The target is a thermonuclease from Roseibium sp. TrichSKD4.

Target sequence: MYEYKAHVTSVYDADTITADIDLGFKAALKGVKLRLYSIDAPEMRGQEKEQGRISRDWLRERILGKDVFVRTYKDQTGKYGRWLAEIYPLDDQRQSYNAMLVAEGLAKPAFYT

Starting minibinder sequence: MTEQERINAMMKRLYDYVDDRLYEARLNGEDTTEAEAVSAEFWRIADDGSDDELVAMYERLLG

Here is the predicted structure of the unmutated complex.
């Protein structure tokens, strides 16, 4: 498991974001698509749309245009290009945004099927 | 796949394309006007647009 500082450039919904990942040594990966690990946000279309937008906006307010810490789980397939990640406030890493979203009722835990 | 599942998948693919396009325009130091307009269209559709508008945008850009 690797930890990085990242700058959040876009929030699609409460479990899908884009960020620039700081690798150290003046190196960065730009425009990395991240999937928030172990949670499932309400969809941005259809019956869930209103809840999805509420959850997205909660997360946007807290991370968009800001730096976060990212813990990654590498995508073993590489097929979809999304990194699986837990993301944390820079100033308090005791609880991830992933966990906060679930605690606030803004996302559900995701289970493997 | 249900029609709703298809629409959800289309929106997420369209987001990836639109976001990458805007990011690349900014990174290359090029005129970002078209990429910004495409991004604004996507977010207007996401927030206030119909599924028909979403599908039309998807087909125009990715179809």
């Amino acid at each position: 498991m690797y930890e990085y500082k990242a700058h959040v450039t876009s929030v699609y919904d409460a479990d899908t974001i884009t960020a620039d990942i700081d690798l150290g040594f003046k190196a960065a990966l730009k425009g990395v698509k991240l999937r928030l690990y172990s949670i499932d946000a309400p969809e941005m279309r259809g019956q869930e749309k209103e809840q999805g937008r509420i959850s997205r906006d909660w997360l946007r307010e807290r991370i968009l245009g800001k730096d976060v810490f990212v813990r990654t789980y590498k995508d073993q397939t590489g097929k979809y290009g999304r990194w699986l990640a837990e993301i944390y406030p820079l100033d308090d890493q005791r609880q991830s945004y992933n966990a906060m979203l679930v605690a606030e009722g803004l996302a559900k835990p995701a289970f493997y099927t | 796949m249900t029609e709703q599942e298809r629409i959800n998948a289309m929106m997420k693919r369209l987001y990836d394309y639109v976001d990458d396009r805007l990011y690349e325009a900014r990174l290359n130091g090029e005129d970002t006007t078209e990429a910004e307009a495409v991004s604004a269209e996507f977010w207007r559709i996401a927030d206030d647009g119909s599924d028909d508008e979403l599908v039309a945008m998807y087909e125009r850009l990715l179809g």

Nothing here comes from measurement: the structures and the effects on binding are all predictions.

## Trial 1: Q4R and N8D

Swapping in Q4R and N8D on the binder's first helix is expected to hurt. Position 8 still lies against target E43, but now sets one carboxylate beside another, and R4 gives up the glutamine's faint contact with target R45 and G46. Repulsion is a plausible cause, though the two swaps cannot be separated. Neither is kept.

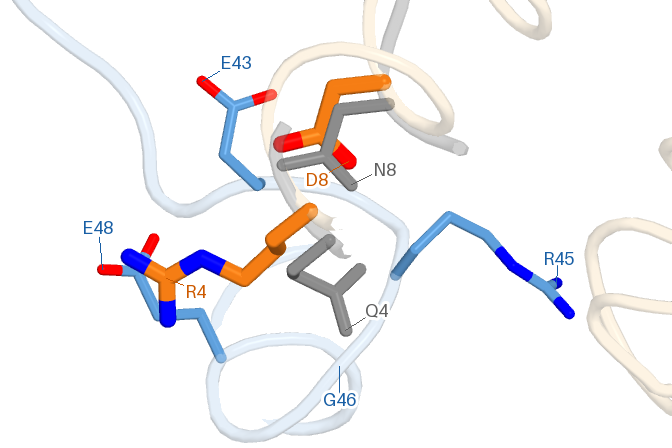
N8D and Q4R near target E43, R45, G46 and E48, with old side chains gray, new ones orange and target residues blue. The close-ups each come from a single predicted structure, whose polar contacts are dashed; the discussion ignores those that don't recur across predictions.

## Trial 2: G49A

With G49A, in the loop between helices 2 and 3, predicted affinity falls sharply. The backbone hydrogen bond to target R45 survives, but binder L54 loses touch with that arginine. The loop may need a conformation that glycine adopts more easily, and the glycine stays.

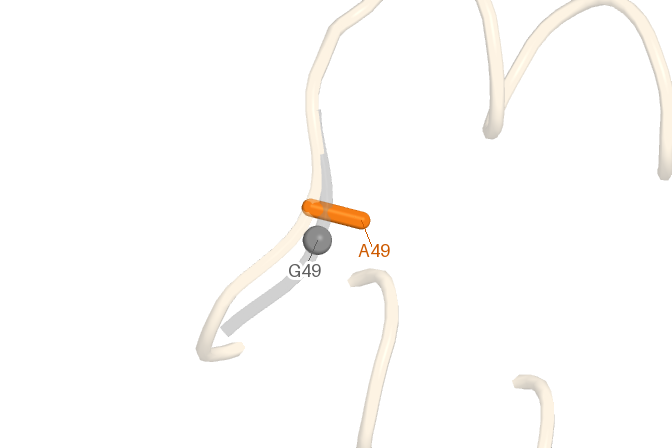
The G49A swap in the binder.

## Trial 3: I7V

I7V, in helix 1, is predicted to be neutral. Valine rests against target R45 as isoleucine does, so the extra carbon seems to add little. The starting sequence remains the best design so far.

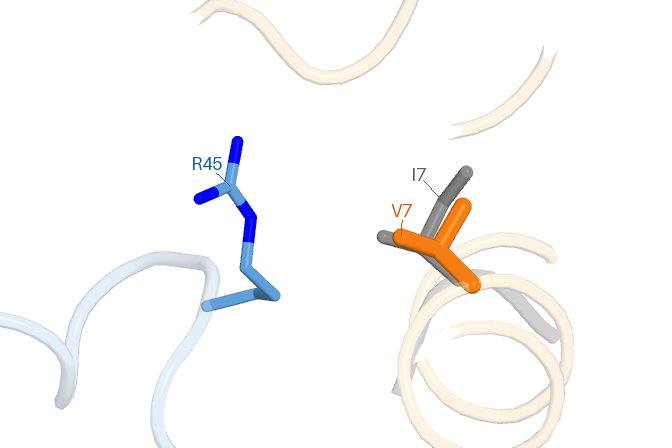
I7V beside target R45.

## Trial 4: A35P

A35P in helix 2 leaves predicted affinity about where it was and is not adopted. Neither residue holds a contact with the target. Binder D19 sits less closely against target T18 and K33, at no evident cost.

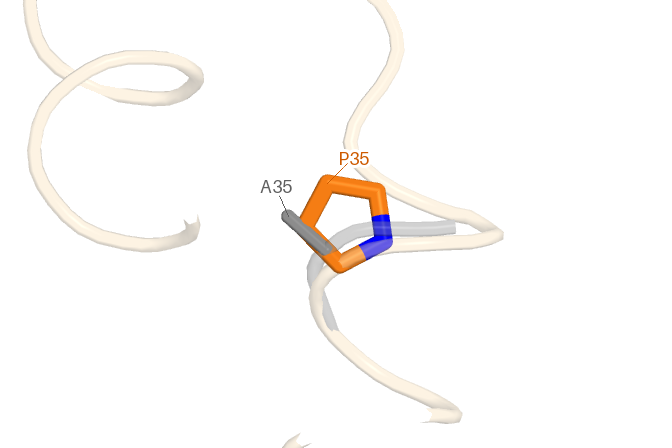
The A35P swap in the binder.

## Trial 5: A46R

The helix 2 swap A46R brings a large predicted loss and is dropped. The arginine keeps the backbone bond to target R45, reaches target Y12 and M44, and hydrogen-bonds to the Y12 backbone. It also puts positive charge near target R56, while binder I7 lets go of target R45 and binder D19 of target T18. Repulsion and the strain of fitting a long side chain probably outweigh the new contacts.

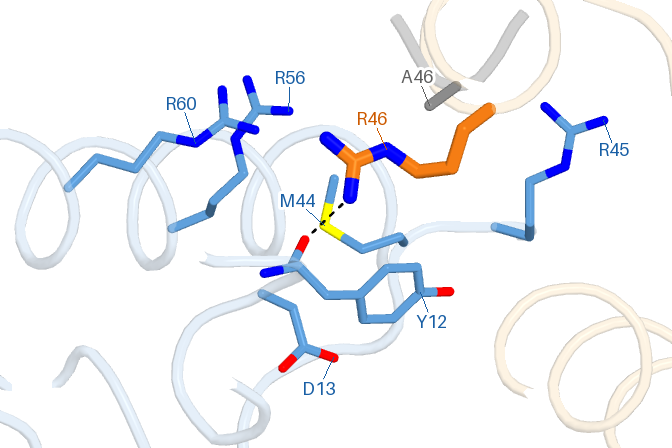
A46R among target Y12, M44, R45 and R56.

## Trial 6: M11Q

Predicted affinity rises with M11Q in helix 1. Methionine lies against target Y12, M44 and R45; glutamine leaves M44 but stays against the other two and hydrogen-bonds to both. Binder N8 also engages target R45, including its backbone, while binder I7 and A46 lose their hold on it. The site appears to suit an amide of similar reach that can pair with the polar groups around it. This becomes the best design so far.

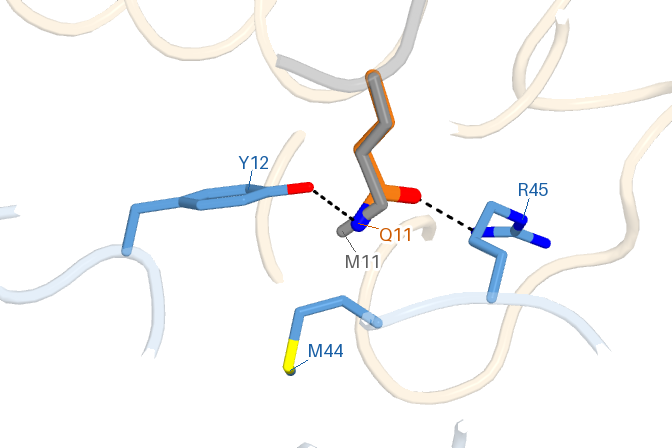
M11Q with target Y12, M44 and R45.

## Trial 7: Q4E and Y15V

The predicted effect of Q4E with Y15V, both in helix 1, is negative, and the pair is set aside. E4 settles against target G46 and bonds to the backbone of target Q47. V15 still touches target Y12 but cannot replace the tyrosine's hydrogen bonds to target S10 and T18, and binder D19 loses its salt bridge to target K33. The contacts lost suggest a cost at position 15, though the swap is not tested alone.

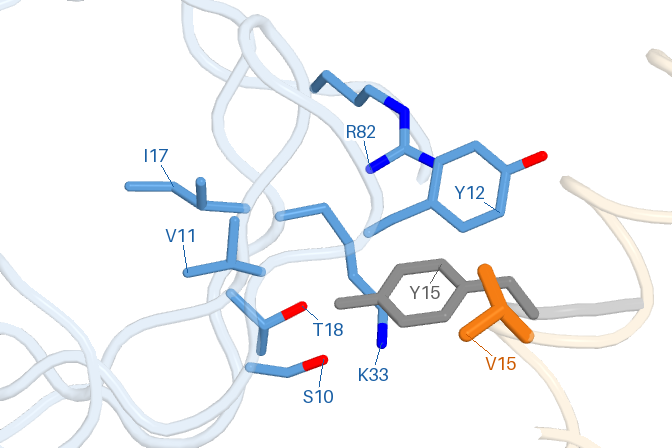
Y15V with target S10, Y12, T18 and K33.

## Trial 8: A35P

On the design carrying Q11, A35P makes no appreciable difference to predicted binding. Position 35 again has no lasting contact with the target, and alanine is retained.

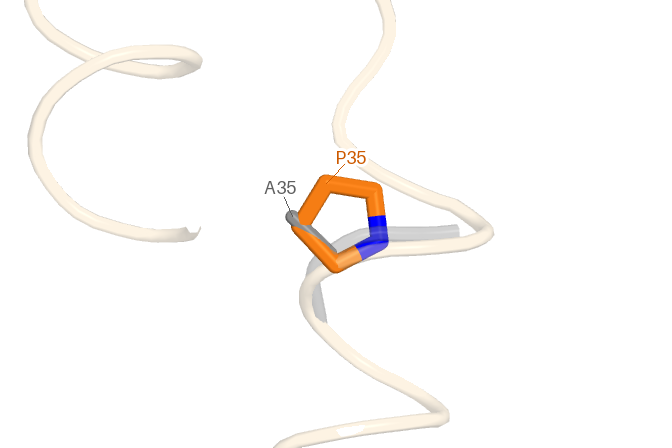
A close view of A35P in the binder.

## Trial 9: D16W and W43E

Together, D16W in helix 1 and W43E in helix 2 are predicted to be strongly deleterious. W16 spreads over target T16, K33 and R82 but forfeits the salt bridge to R82. E43 finds no stable partner where the indole met target Y12 and R60. Binder N8 also releases target R45, although binder Q11 gains a bond to the target M44 backbone. Either swap could contribute, and both are discarded.

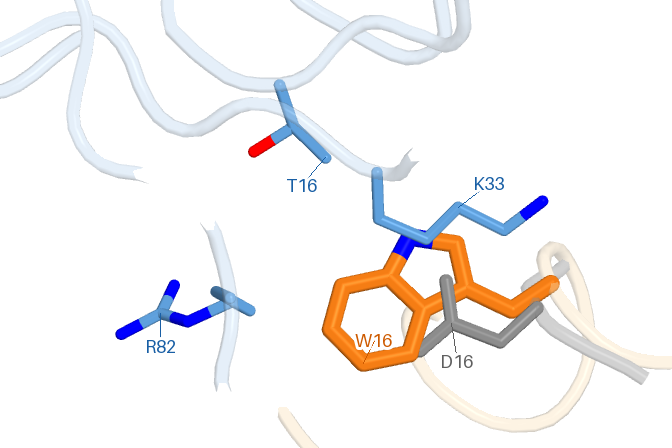
D16W beside target T16, K33 and R82.

## Trial 10: Y15R

Y15R is expected to hurt badly and is not kept. It removes the helix 1 tyrosine that leans on target Y12 and hydrogen-bonds to target S10 and T18. The arginine's placement is too uncertain to interpret, so the loss of those contacts is only a likely explanation.

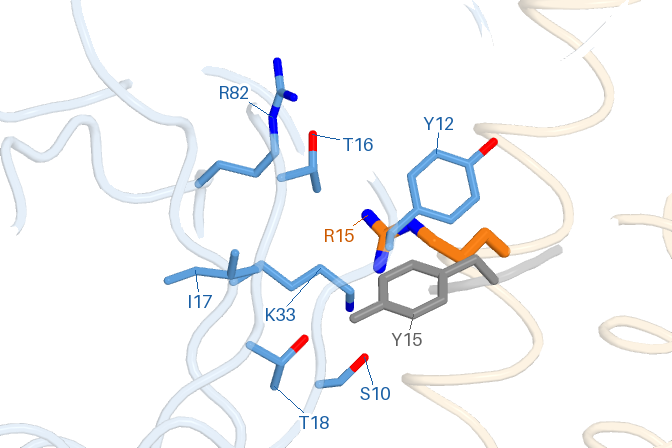
Y15R with target S10, Y12, T18, K33 and R82.

## Trial 11: I7S and I45E

Predicted affinity falls when I7S in helix 1 is combined with I45E in helix 2. Serine gains a hydrogen bond to target R45, but that residue loses its bonds to the binder backbone at positions 45 and 49, as well as its contacts with binder N8. The new bond seems a poor trade for that network, and both isoleucines stay.

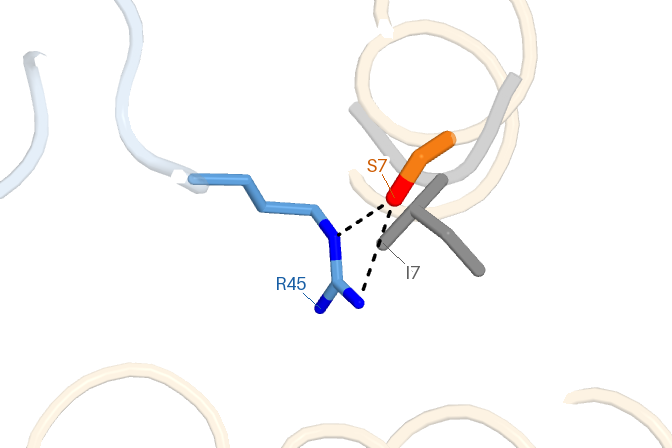
I7S next to target R45.

## Trial 12: K12H and D19F

A large predicted loss follows K12H and D19F in helix 1. Histidine stays against target Y12 and hydrogen-bonds to target R82, but lacks the lysine's salt bridge to target D13. Phenylalanine covers target S10, T18 and G31 at the expense of the aspartate's hydrogen bond to T18 and salt bridge to target K33. Added surface contact apparently cannot replace these charge pairs. Neither swap is carried forward.

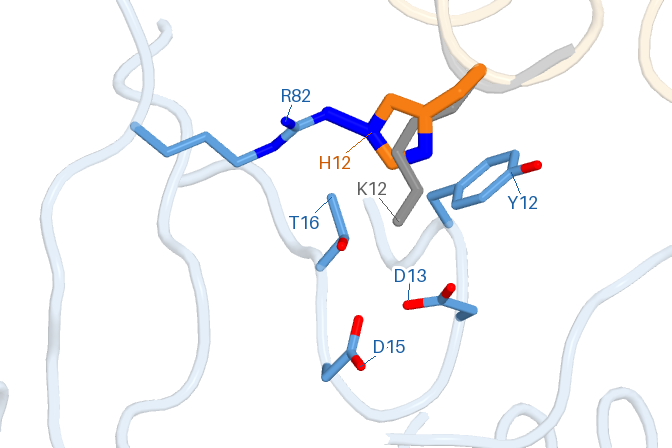
K12H among target Y12, D13, T16 and R82.

## Trial 13: Y23T and L54I

Y23T in helix 1 and L54I in helix 3 are together predicted to be beneficial. Threonine keeps the contact with target K30 while shedding the tyrosine's contacts with target D20 and G31, and binder L27 now reaches K30 too. I54 lies against target R45 as leucine did, and a backbone bond to that arginine shifts from binder I45 to A46. The helices may seat better, but the contacts do not clearly explain the gain or assign it to either swap. Both join Q11 in the best design so far.

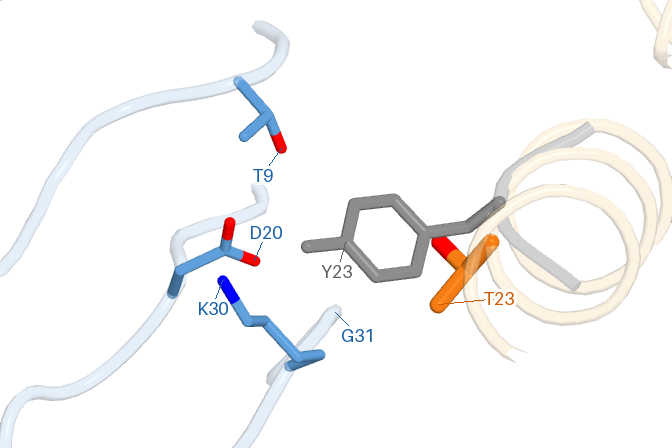
Y23T with target T9, D20, K30 and G31.

## Trial 14: D51Y

For D51Y, in helix 3, the predicted effect is strongly negative. Tyrosine touches target R45 but cannot form the aspartate's salt bridge, and binder Q11, S50 and I54 each lose a contact with the same arginine. The carboxylate probably holds R45 where these neighbors can engage it, and D51 is retained.

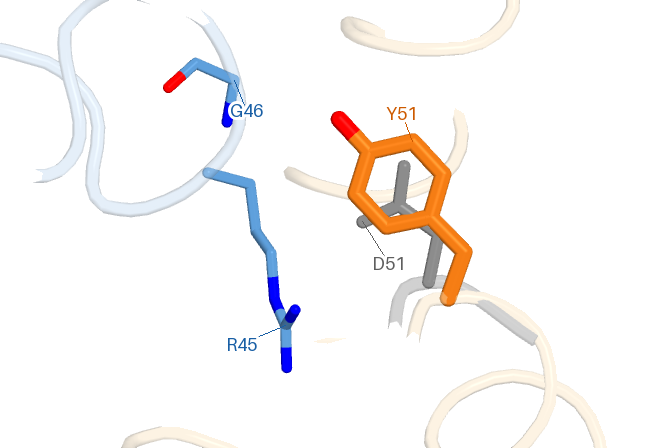
D51Y beside target R45 and G46.

## Trial 15: D16K and D48L

Predicted affinity is essentially unchanged by D16K in helix 1 with D48L in helix 2, and the pair is not adopted. K16 loses the salt bridge to target R82 and only grazes target K33 and Y80, while L48 gives up a marginal contact with target R53. Binder K12 is left near the like charge of R82, but binder Y15 and D19 close in on K33. The bridge from position 16 thus looks dispensable, or at least possible to compensate for.

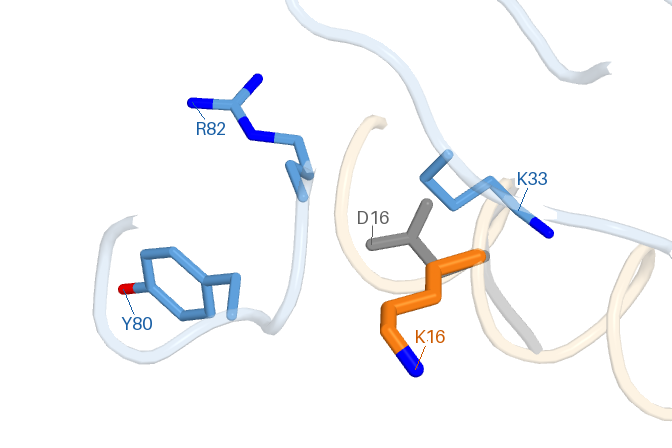
D16K near target K33, Y80 and R82.

## Trial 16: Y15M and D47E

Pairing Y15M in helix 1 with D47E in helix 2 is expected to hurt a great deal. E47 keeps the aspartate's backbone bonds and salt bridge to target R56, and adds a bridge to target R53. M15 touches target Y12 but loses the hydrogen bonds to target S10 and T18; binder D19 also parts from target K33, and binder F42 from Y12. This fits a need for tyrosine at position 15, although D47E may share the blame. Both swaps are dropped.

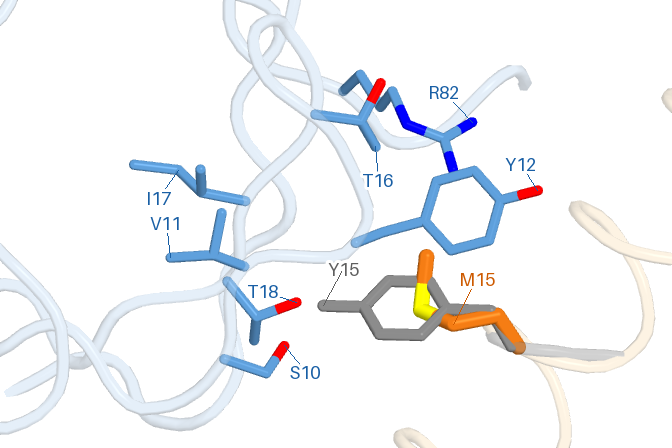
Y15M with target S10, Y12 and T18.

## Trial 17: W43D

W43D in helix 2 gives a predicted loss and is not kept. The short carboxylate makes no lasting contact where tryptophan lay against target Y12, and binder D19 loses its hydrogen bonds to target S10 and T18. A broad ring seems to suit this spot better than an acid, even with target arginines nearby.

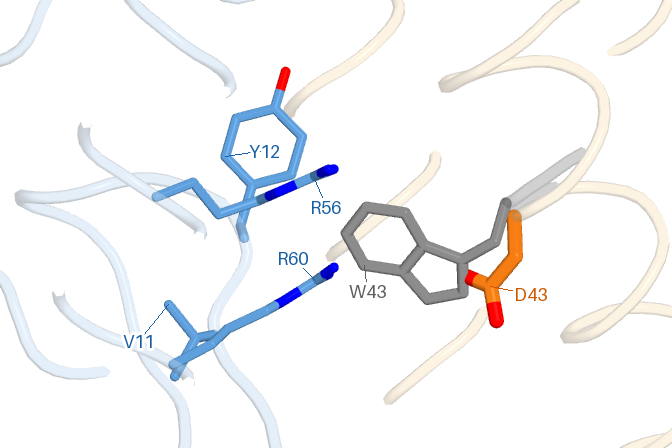
W43D near target V11, Y12, R56 and R60.

## What this target wants from a binder

The best design overall comes from trial 13. It carries M11Q, Y23T and L54I, and is predicted to bind far better than the start, with a confidently modelled interface.

Final sequence: MTEQERINAMQKRLYDYVDDRLTEARLNGEDTTEAEAVSAEFWRIADDGSDDEIVAMYERLLG

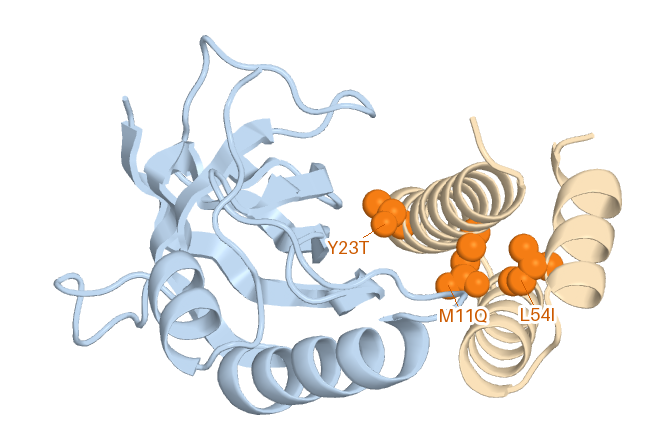
The final complex, with the target pale blue, the binder pale orange and side chains that differ from the start as orange spheres.

The predictions favor a binder that surrounds target R45 and Y12. R45 is held by an acid at binder position 51, an aliphatic side chain at 54 and the backbone of A46, G49 and S50, with small residues preferred at 46 and 49. Y12 is met by binder K12 and the rings of Y15, F42 and W43. Glutamine at binder position 11 hydrogen-bonds to both target residues, and is the only swap predicted to help on its own.

Along helix 1, the favored pattern is a tyrosine at 15 bonded to target S10 and T18, and an aspartate at 19 paired with target K33. Threonine at 23, beside target K30, is supported only in company with I54. Binder positions 7, 16, 35 and 48 tolerate at least some change.

The predictions argue against placing like charges near target E43 or R56, replacing binder Y15, putting an acid in place of binder W43, or trading the salt bridge to target R45 for bulk. Several swaps add contacts yet lower predicted affinity, so a new contact has to be weighed against what its neighbors lose.